Notebook on a 72-residue minibinder against an Actinomycetes hydrolase

The target was 2-hydroxy-6-oxo-6-(2'-aminophenyl)hexa-2,4-dienoic acid hydrolase from Actinomycetes, possibly a single domain of it.

Target sequence: MTLHSRYVVADGIRTHYLEAGDGPVLLLLHGGEYGAAAELTWADCIPHWSGRYRVLAPDLVGFGRSSKIRDFAGGQRRLMIAQVSALLRTLDVDAVHAVGTSLSARMLLDMAARDRAAWPLRTVVAAGIGLAPPVAAGREVLETFDGTLDGLRPSMAVLFHDPAYRDDEDLLRRRHEIAALPGAWETGAAAALRSPARSGTEGRPQVRAPRRDYGAITLPVQLVRGEHDALVPDDTWQELAGRIPEARACTVPGAGHYPQIERPAEFAAAVTGFLDGAT

Starting binder sequence: NLKKIFEEIVEKYPNDPDALLFYLFLILITIKDPKEKKKARKLFIKAQFKIKNKKKKVEKFIKLFREYLDKQ

The predicted pose of the binder on its target:
Amino acid sequence: MTLHSRYVVADGIRTHYLEAGDGPVLLLLHGGEYGAAAELTWADCIPHWSGRYRVLAPDLVGFGRSSKIRDFAGGQRRLMIAQVSALLRTLDVDAVHAVGTSLSARMLLDMAARDRAAWPLRTVVAAGIGLAPPVAAGREVLETFDGTLDGLRPSMAVLFHDPAYRDDEDLLRRRHEIAALPGAWETGAAAALRSPARSGTEGRPQVRAPRRDYGAITLPVQLVRGEHDALVPDDTWQELAGRIPEARACTVPGAGHYPQIERPAEFAAAVTGFLDGAT
Amino acid sequence: NLKKIFEEIVEKYPNDPDALLFYLFLILITIKDPKEKKKARKLFIKAQFKIKNKKKKVEKFIKLFREYLDKQ
Repeated sequence: MTLHSRYVVADGIRTHYLEAGDGPVLLLLHGGEYGAAAELTWADCIPHWSGRYRVLAPDLVGFGRSSKIRDFAGGQRRLMIAQVSALLRTLDVDAVHAVGTSLSARMLLDMAARDRAAWPLRTVVAAGIGLAPPVAAGREVLETFDGTLDGLRPSMAVLFHDPAYRDDEDLLRRRHEIAALPGAWETGAAAALRSPARSGTEGRPQVRAPRRDYGAITLPVQLVRGEHDALVPDDTWQELAGRIPEARACTVPGAGHYPQIERPAEFAAAVTGFLDGAT
Repeated sequence: NLKKIFEEIVEKYPNDPDALLFYLFLILITIKDPKEKKKARKLFIKAQFKIKNKKKKVEKFIKLFREYLDKQ
């Protein structure tokens, strides 16, 4: 199957997405660090799925080759949800198996815990999150980007465990090319901001903990963690698994925060095995 | 212009680090000169980490930002 690079404008958001294969839709959602994009996150996994699934992998608004827009009033998550909703409607997609990592994994679990999900979710695979927020030291490294290649380099040790990826100069350069696109720094830097209009009700903003009861999730869930994920300690990942009835948890040996990049065949096989059991 | 706007923000939000960081960001995105934009990014990063450790760091953030604006 050919991997297509396509664009759609829906609800005023120009969305770049990758598409491959035919069949049930597998929606792939990348993380939120500087340089994040659908291709860099999922390209090595897609060939393992495109023989059985119609893979859709959008660049979320603010990332990759999609529009660089921030919504300070309604919040960036709502904008991302609206963007993907508009994409799915435009493509006439009425059911998805979703795979999300990091930021997207949290978004999917929170959505699945709601009475009415914004997307027509059948299953959720959530990689690279725990119950607690990411380890602060690692998060600070990811948020520290001055626009330069060398300024992005420290993020490689946070995201990757395997030296083949952590020290990969070509991967660093490709991540930097995405991170250096016009508007990318602004949308990434704004992610940590809170508008004064949103901060007035209870005084100063507090730590953003999940506000959803994950015990309310009724659809099938898989939780995936790289064995050496520097942002997600095993204990907070196990605690998250304990909050979701019948979640299937698996660990990818030898991987850090991005097992879909470091161990794509193993990650893809784990997801396929989960989907086979859940459908 | 920017100095006046900043002092109004500090007066309105003297102990609100999120508001201060937000308005710092809005000022910094107006910078067009690549050299000055790089300096502004460094300032933003410093402010971001100082603000996350609250209280005494808010006072240091205000000082740092004021010094930056005085050099414009």

Both the structures and the binding effects described here were computed from models, and none of them has been tested at the bench.

The first mutant carried L21→A + F22→Y + R41→L + Q48→E. The effect of these four mutations on binding was predicted to be negative. In the parent, binder L21 and F22, both on helix 2, lay against the target's L193, and F22 also reached F72, S195 and P196. Binder R41, on helix 3, rested on D146 and W185, while Q48 only grazed E143 and A192. The model of the mutant gave no reliable placement, so its new contacts can't be read. One likely contributor is L21→A, which leaves much less nonpolar surface to meet L193, but the four changes were not separated. The starting design remained the parent.

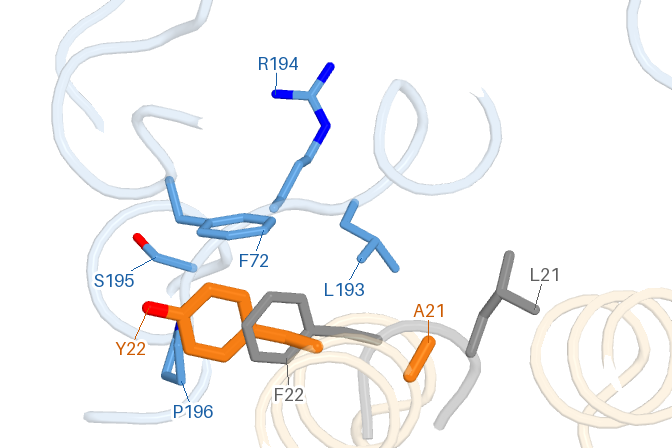
Close-up of F22→Y and L21→A, with old side chains in gray, new ones in orange, and the target's F72, L193, R194, S195 and P196 in blue. In every panel, a dashed line is a polar contact in that particular model; the discussion ignores those that don't recur across predictions.

The next mutant carried F25→Y alone. With F25→Y, this binder was predicted to grip the target better. F25 sat mid-helix 2 against the target's F72, W185, E186, A189, A190 and L193. The new tyrosine kept all of these except W185, and its side chain gained an H-bond to the backbone of E186. The binder also shifted in the model: L28 took up contact with W185, Q48 with A192 and F49 with E143, while A19 and Y23 came away from P196. The tyrosine probably suits this spot because it stays aromatic while adding a polar group, though the shift may have contributed. F25→Y was carried forward into the new parent.

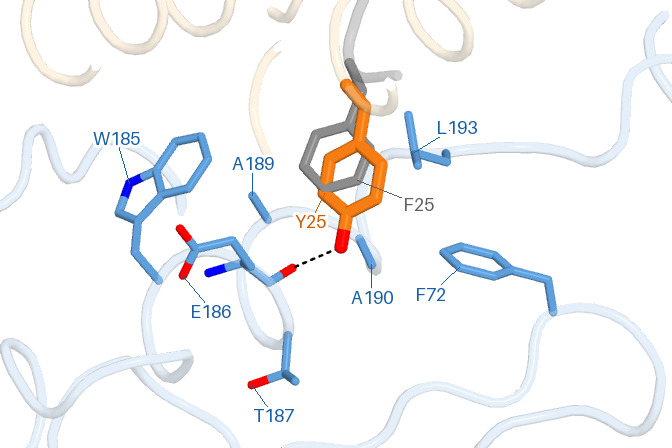
Close-up of F25→Y with the target's F72, W185, E186, T187, A189, A190 and L193.

Next came K37→N + R41→Y, both on helix 3. Following K37→N + R41→Y, the binder–target complex showed severely impaired predicted binding. In the parent, binder K37 formed a salt bridge with the target's E186, and R41 lay against W185. The mutant could not be placed with confidence. Asparagine has no charge to offer E186, so the loss of that salt bridge is a plausible part of the damage, but R41→Y changed at the same time and the shares are unknown. The parent was unchanged.

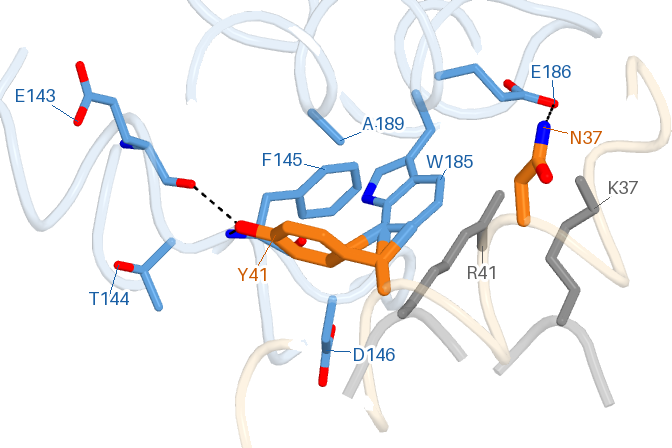
Close-up of R41→Y and K37→N with the target's E143, T144, F145, D146, W185, E186 and A189.

The following mutant carried K38→Q + F49→L + K52→R, all on helix 3. Think of this trio as a predicted neutral edit for binding. Binder K38 had only skimmed the target's T148, and glutamine there touched D146 and T148 just as lightly. F49 had rested on E140 and E143; leucine met E140 and T144 instead. K52 had no lasting contact, whereas arginine formed a salt bridge with E143 but also came close to R139, which carries the same charge. That attraction and repulsion may have partly offset each other. The parent stayed as it was.

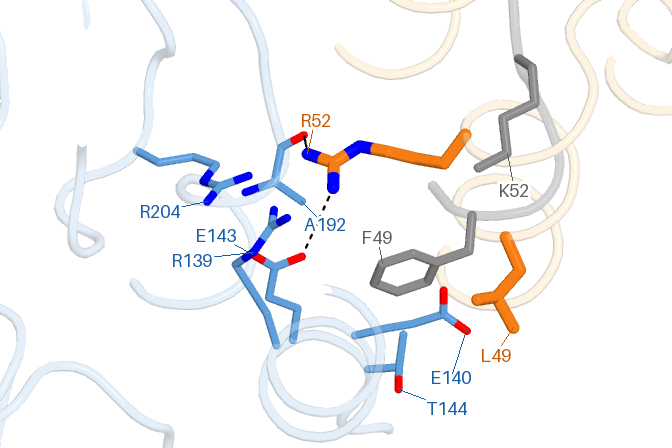
Close-up of F49→L and K52→R with the target's R139, E140, E143, T144, A192 and R204.

The same three mutations were then combined with one more, giving K38→Q + Q48→M + F49→L + K52→R. The effect of this set on binding was predicted to be positive. The only difference from the previous mutant was Q48→M, so the improvement over that near-neutral trio can be assigned to methionine in this setting. Binder Q48 had rested on the target's A192; M48 covered both A192 and E143. A less polar side chain probably suits the surface of A192 better. Elsewhere, the Q38 side chain now made an H-bond to the backbone of D146, L49 kept to E140 and T144, R52 only brushed E143 and A192, and Y23 regained P196. All four mutations were carried forward.

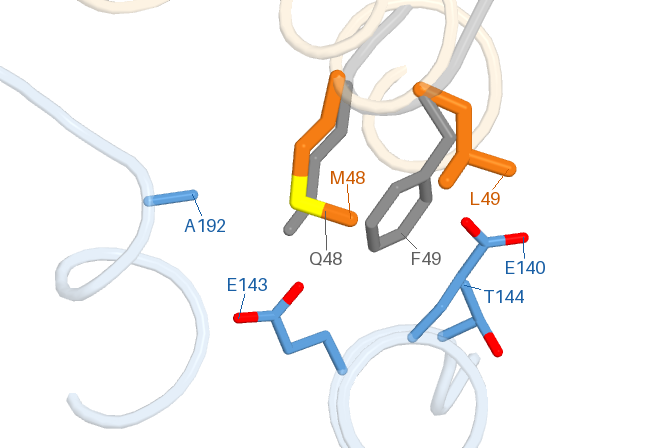
Close-up of F49→L and Q48→M with the target's E140, E143, T144 and A192.

On this parent, the next mutant carried F22→I + Q38→R + R41→E. With these three mutations, the binder was predicted to grip the target far worse. F22 had lain against the target's F72, L193 and P196, Q38 had held the backbone of D146, and R41 had rested on D146, G147 and W185. No trustworthy arrangement emerged for the mutant. R41→E puts a negative charge where the parent had a positive one, next to the acidic D146, and repulsion there is a reasonable suspect. F22→I also gave up an aromatic ring, so the blame cannot be divided. The parent was retained.

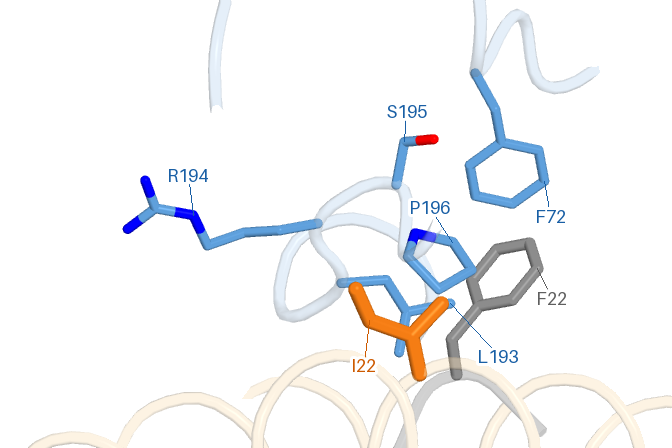
Close-up of F22→I, the mutant laid onto the earlier design's pose, with the target's F72, L193, R194, S195 and P196.

Four helix 2 positions changed next: D18→S + Y23→W + Y25→Q + I29→V. Following these mutations, the binder–target complex showed severely impaired predicted binding. In the parent, binder D18 made a salt bridge with the target's R194, Y23 touched P196, and I29 touched E186. Y25 lay against E186, A189, A190 and L193 and held the backbone of E186. The mutant's position on the target was left unresolved. Serine cannot replace the charge of D18, which may account for some of the loss, but nothing here isolates any one of the four. The parent did not change.

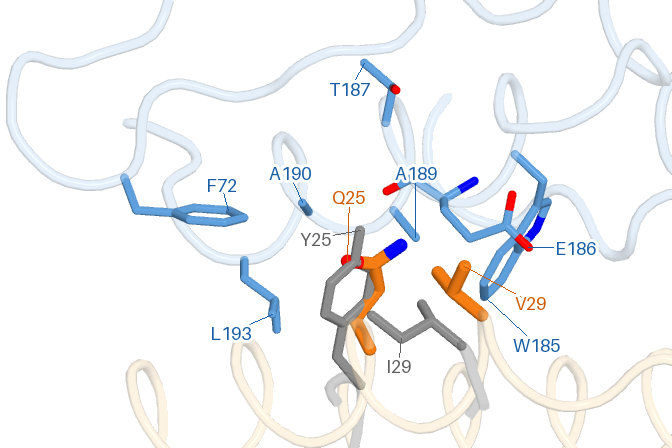
Close-up of Y25→Q and I29→V with the target's F72, W185, E186, T187, A189, A190 and L193.

The next mutant carried L21→F alone. Think of L21→F as a predicted neutral edit for binding. Binder L21 had rested on the target's L193; phenylalanine kept that contact and added A192. M48 also picked up T144, but Y23 lost P196. Both side chains are large and nonpolar, which probably explains why the exchange mattered so little. The parent kept L21.

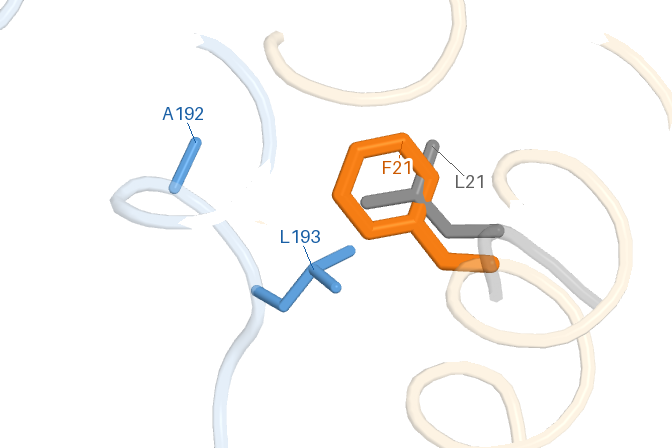
Close-up of L21→F with the target's A192 and L193.

D18→N + F22→L + F44→L followed. The effect of these three mutations on binding was predicted to be negative. This time the mutant could be placed, so the losses were visible. Binder D18 had paired with the target's R194, but N18 merely grazed R198 and G200. F22 had covered F72, L193 and P196, but L22 held nothing steadily. F44, on helix 3, had touched W185, A189 and L193, but L44 kept only W185. Y23 also left P196, and M48 left E143 and A192. Leucine is nonpolar but lacks an aromatic ring, and that may be what position 22 missed. The three changes were not tested apart, and the parent stood.

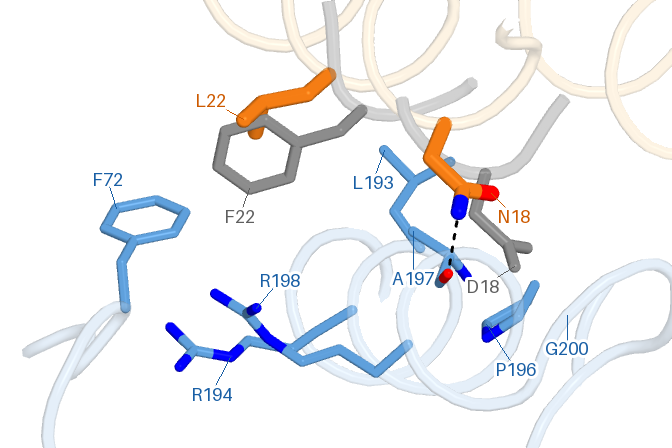
Close-up of F22→L and D18→N with the target's F72, L193, R194, P196, A197, R198 and G200.

Next came I29→R + R41→T + L49→H + R52→V. With these four mutations, this binder was predicted to grip the target far worse. In the parent, binder I29 touched the target's E186, R41 lay along D146, G147 and W185, L49 sat on E140 and T144, and R52 lightly met E143 and A192. The mutant yielded no dependable pose. Threonine is shorter than arginine and uncharged, so R41→T probably gave up much of that helix 3 contact, although the other three changes could have hurt as well. The parent was kept.

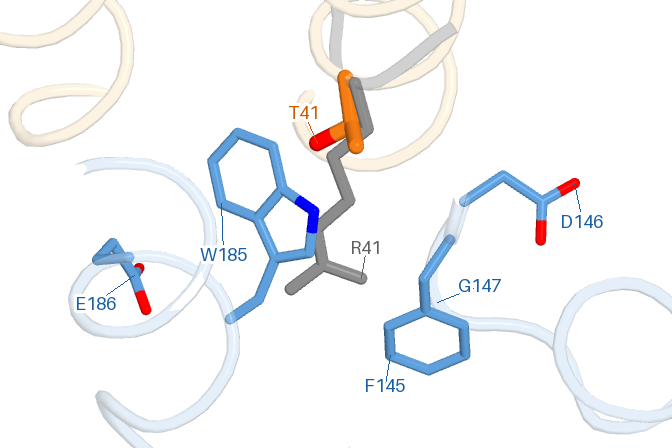
Close-up of R41→T with the target's F145, D146, G147, W185 and E186.

The next pair was R41→E + I45→V, one helical turn apart on helix 3. Following R41→E + I45→V, the binder–target complex showed severely impaired predicted binding. Binder R41 was still on the target's D146, G147 and W185, and I45 lay against T144, F145 and D146. Once more, the mutant had no pose worth reading. As before, a glutamate beside D146 would be expected to repel it. I45→V is a milder change, trimming a nonpolar side chain, but its own effect was not isolated. The parent remained in place.

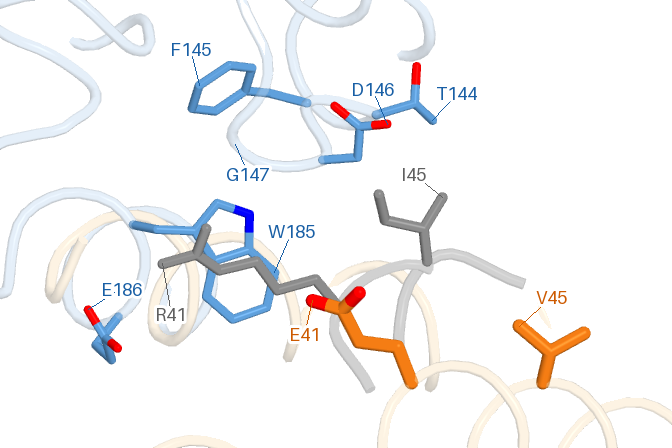
Close-up of R41→E and I45→V, the mutant laid onto the earlier design's pose, with the target's T144, F145, D146, G147, W185 and E186.

Attention moved to helix 4 with F61→L + Y68→F. Think of this pair as a predicted upgrade to binding. Neither binder residue had a steady contact with the target before or after the change, so the contacts do not explain the gain. Both mutations were carried forward.

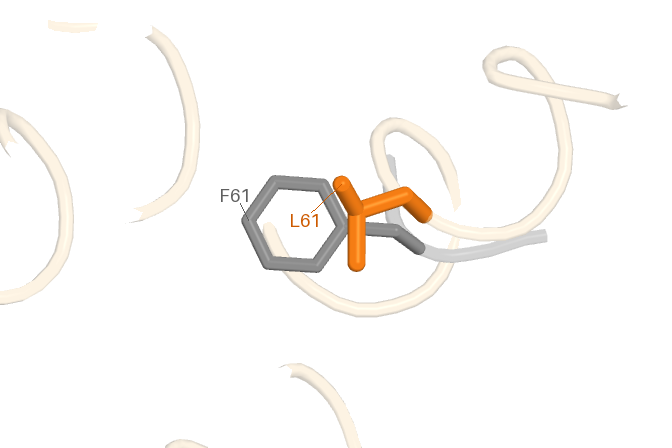
Close-up of F61→L, with no target residue near enough to be drawn.

The next mutant carried I9→V + L24→F + I51→V, on helices 1, 2 and 3. The effect of these three mutations on binding was predicted to be positive. Again, none of the three positions steadily touched the target in either version. All swaps were between nonpolar side chains, and the interface offers no reason for the improvement. The three mutations joined the parent together, with no way to rank them.

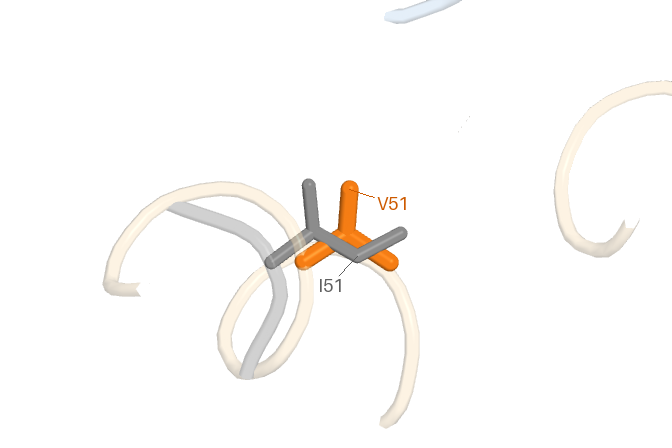
Close-up of I51→V, with no target residue near enough to be drawn.

F44→Y was then tried alone. With F44→Y, this binder was predicted to grip the target about the same. Binder F44 had rested on the target's W185, A189 and L193. Tyrosine kept all three, and its side chain added an H-bond to the backbone of A189. That extra bond brought no predicted gain, perhaps because the aromatic contact was already doing most of the work. The parent kept F44.

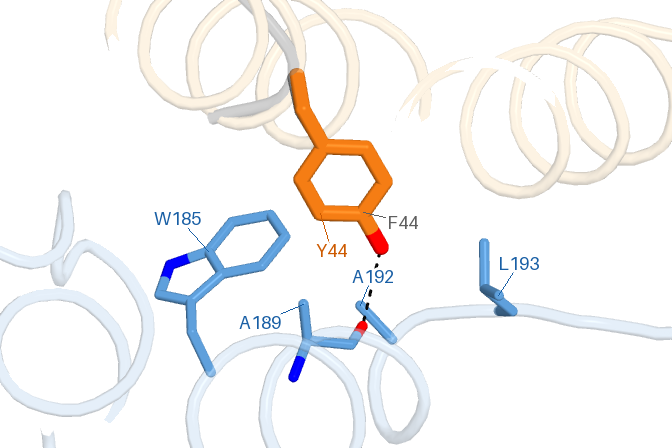
Close-up of F44→Y with the target's W185, A189, A192 and L193.

L69→F, on helix 4, was also tested alone. Following L69→F, the binder–target complex showed severely impaired predicted binding. L69 had no steady target contact in the parent, and the mutant could not be placed reliably. The lost contacts therefore can't be traced to this side chain; the bulkier ring may have disturbed the binder itself, though the contacts cannot confirm it. L69 stayed.

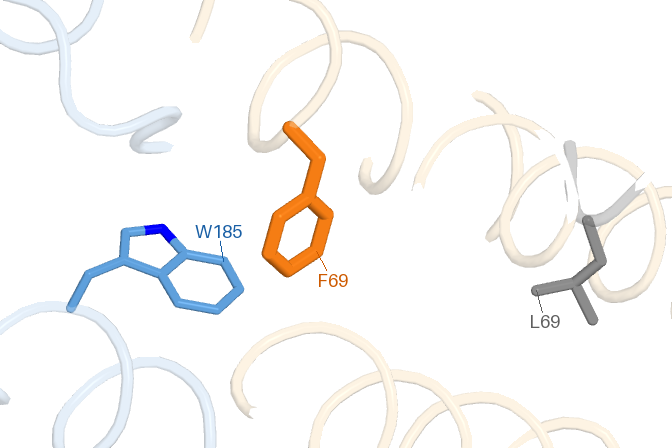
Close-up of L69→F, the mutant laid onto the earlier design's pose, with the target's W185.

Another mutant paired L2→K on helix 1 with K71→S on helix 4. Think of L2→K + K71→S as a predicted neutral edit for binding. Neither position steadily met the target before or after, which fits the lack of effect. The parent was left alone.

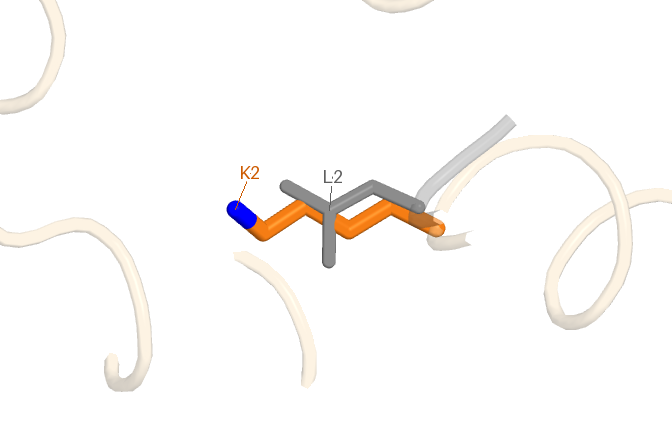
Close-up of L2→K, with no target residue near enough to be drawn.

That was the final mutant, so the best design was the parent then standing: the starting binder with I9→V, L24→F, F25→Y, K38→Q, Q48→M, F49→L, K52→R, I51→V, F61→L and Y68→F. It was predicted to bind far better than the start.

Final binder sequence: NLKKIFEEVVEKYPNDPDALLFYFYLILITIKDPKEKQKARKLFIKAMLKVRNKKKKVEKLIKLFREFLDKQ

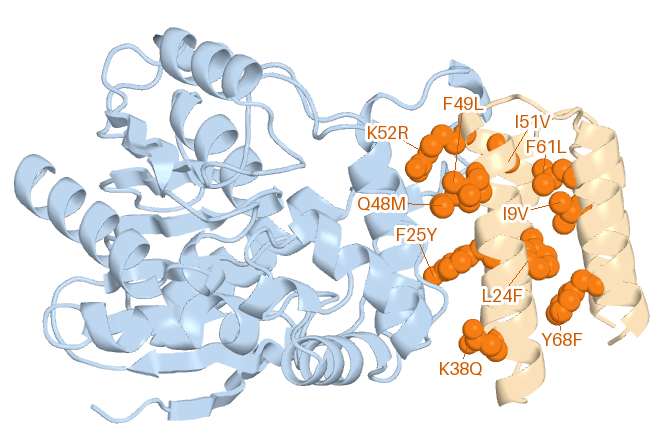
The whole final complex, with the target in pale blue, the binder in pale orange, and the side chains that differ from the start as orange spheres.

In its model, helix 2 of the binder covered the target's nonpolar patch around F72, L193 and P196, and helix 3 ran beside W185, D146 and E143. The predictions favor an aromatic residue at binder position 25, with tyrosine ahead of phenylalanine; in the final model, Y25 bonded to both R70 and the backbone of E186. They also favor keeping F22, since tyrosine, isoleucine and leucine there all appeared in weaker mutants, though never alone. Position 21 accepted leucine or phenylalanine, and position 44 phenylalanine or tyrosine. Methionine at 48 was the best-supported choice on helix 3.

Charge matters around this nonpolar core. The target's E186 faced binder K37 and R41, its E143 faced R52, and its R204 faced D18. Every replacement of R41 (leucine, tyrosine, glutamate or threonine) fell in a weaker mutant, as did both replacements of D18 and the one of K37. These always came with other changes, so the advice to keep those charges is sensible but not proven. An acid at position 41, near D146 and E186, looks especially unwise.

Finally, positions away from the target deserve care. Changes at 9, 24, 51, 61 and 68 came with predicted gains, yet L69→F alone was predicted to be very harmful. The predictions favor a binder with a large nonpolar and aromatic face, basic residues opposite the target's acids, an acid opposite its arginines, and no added bulk at position 69.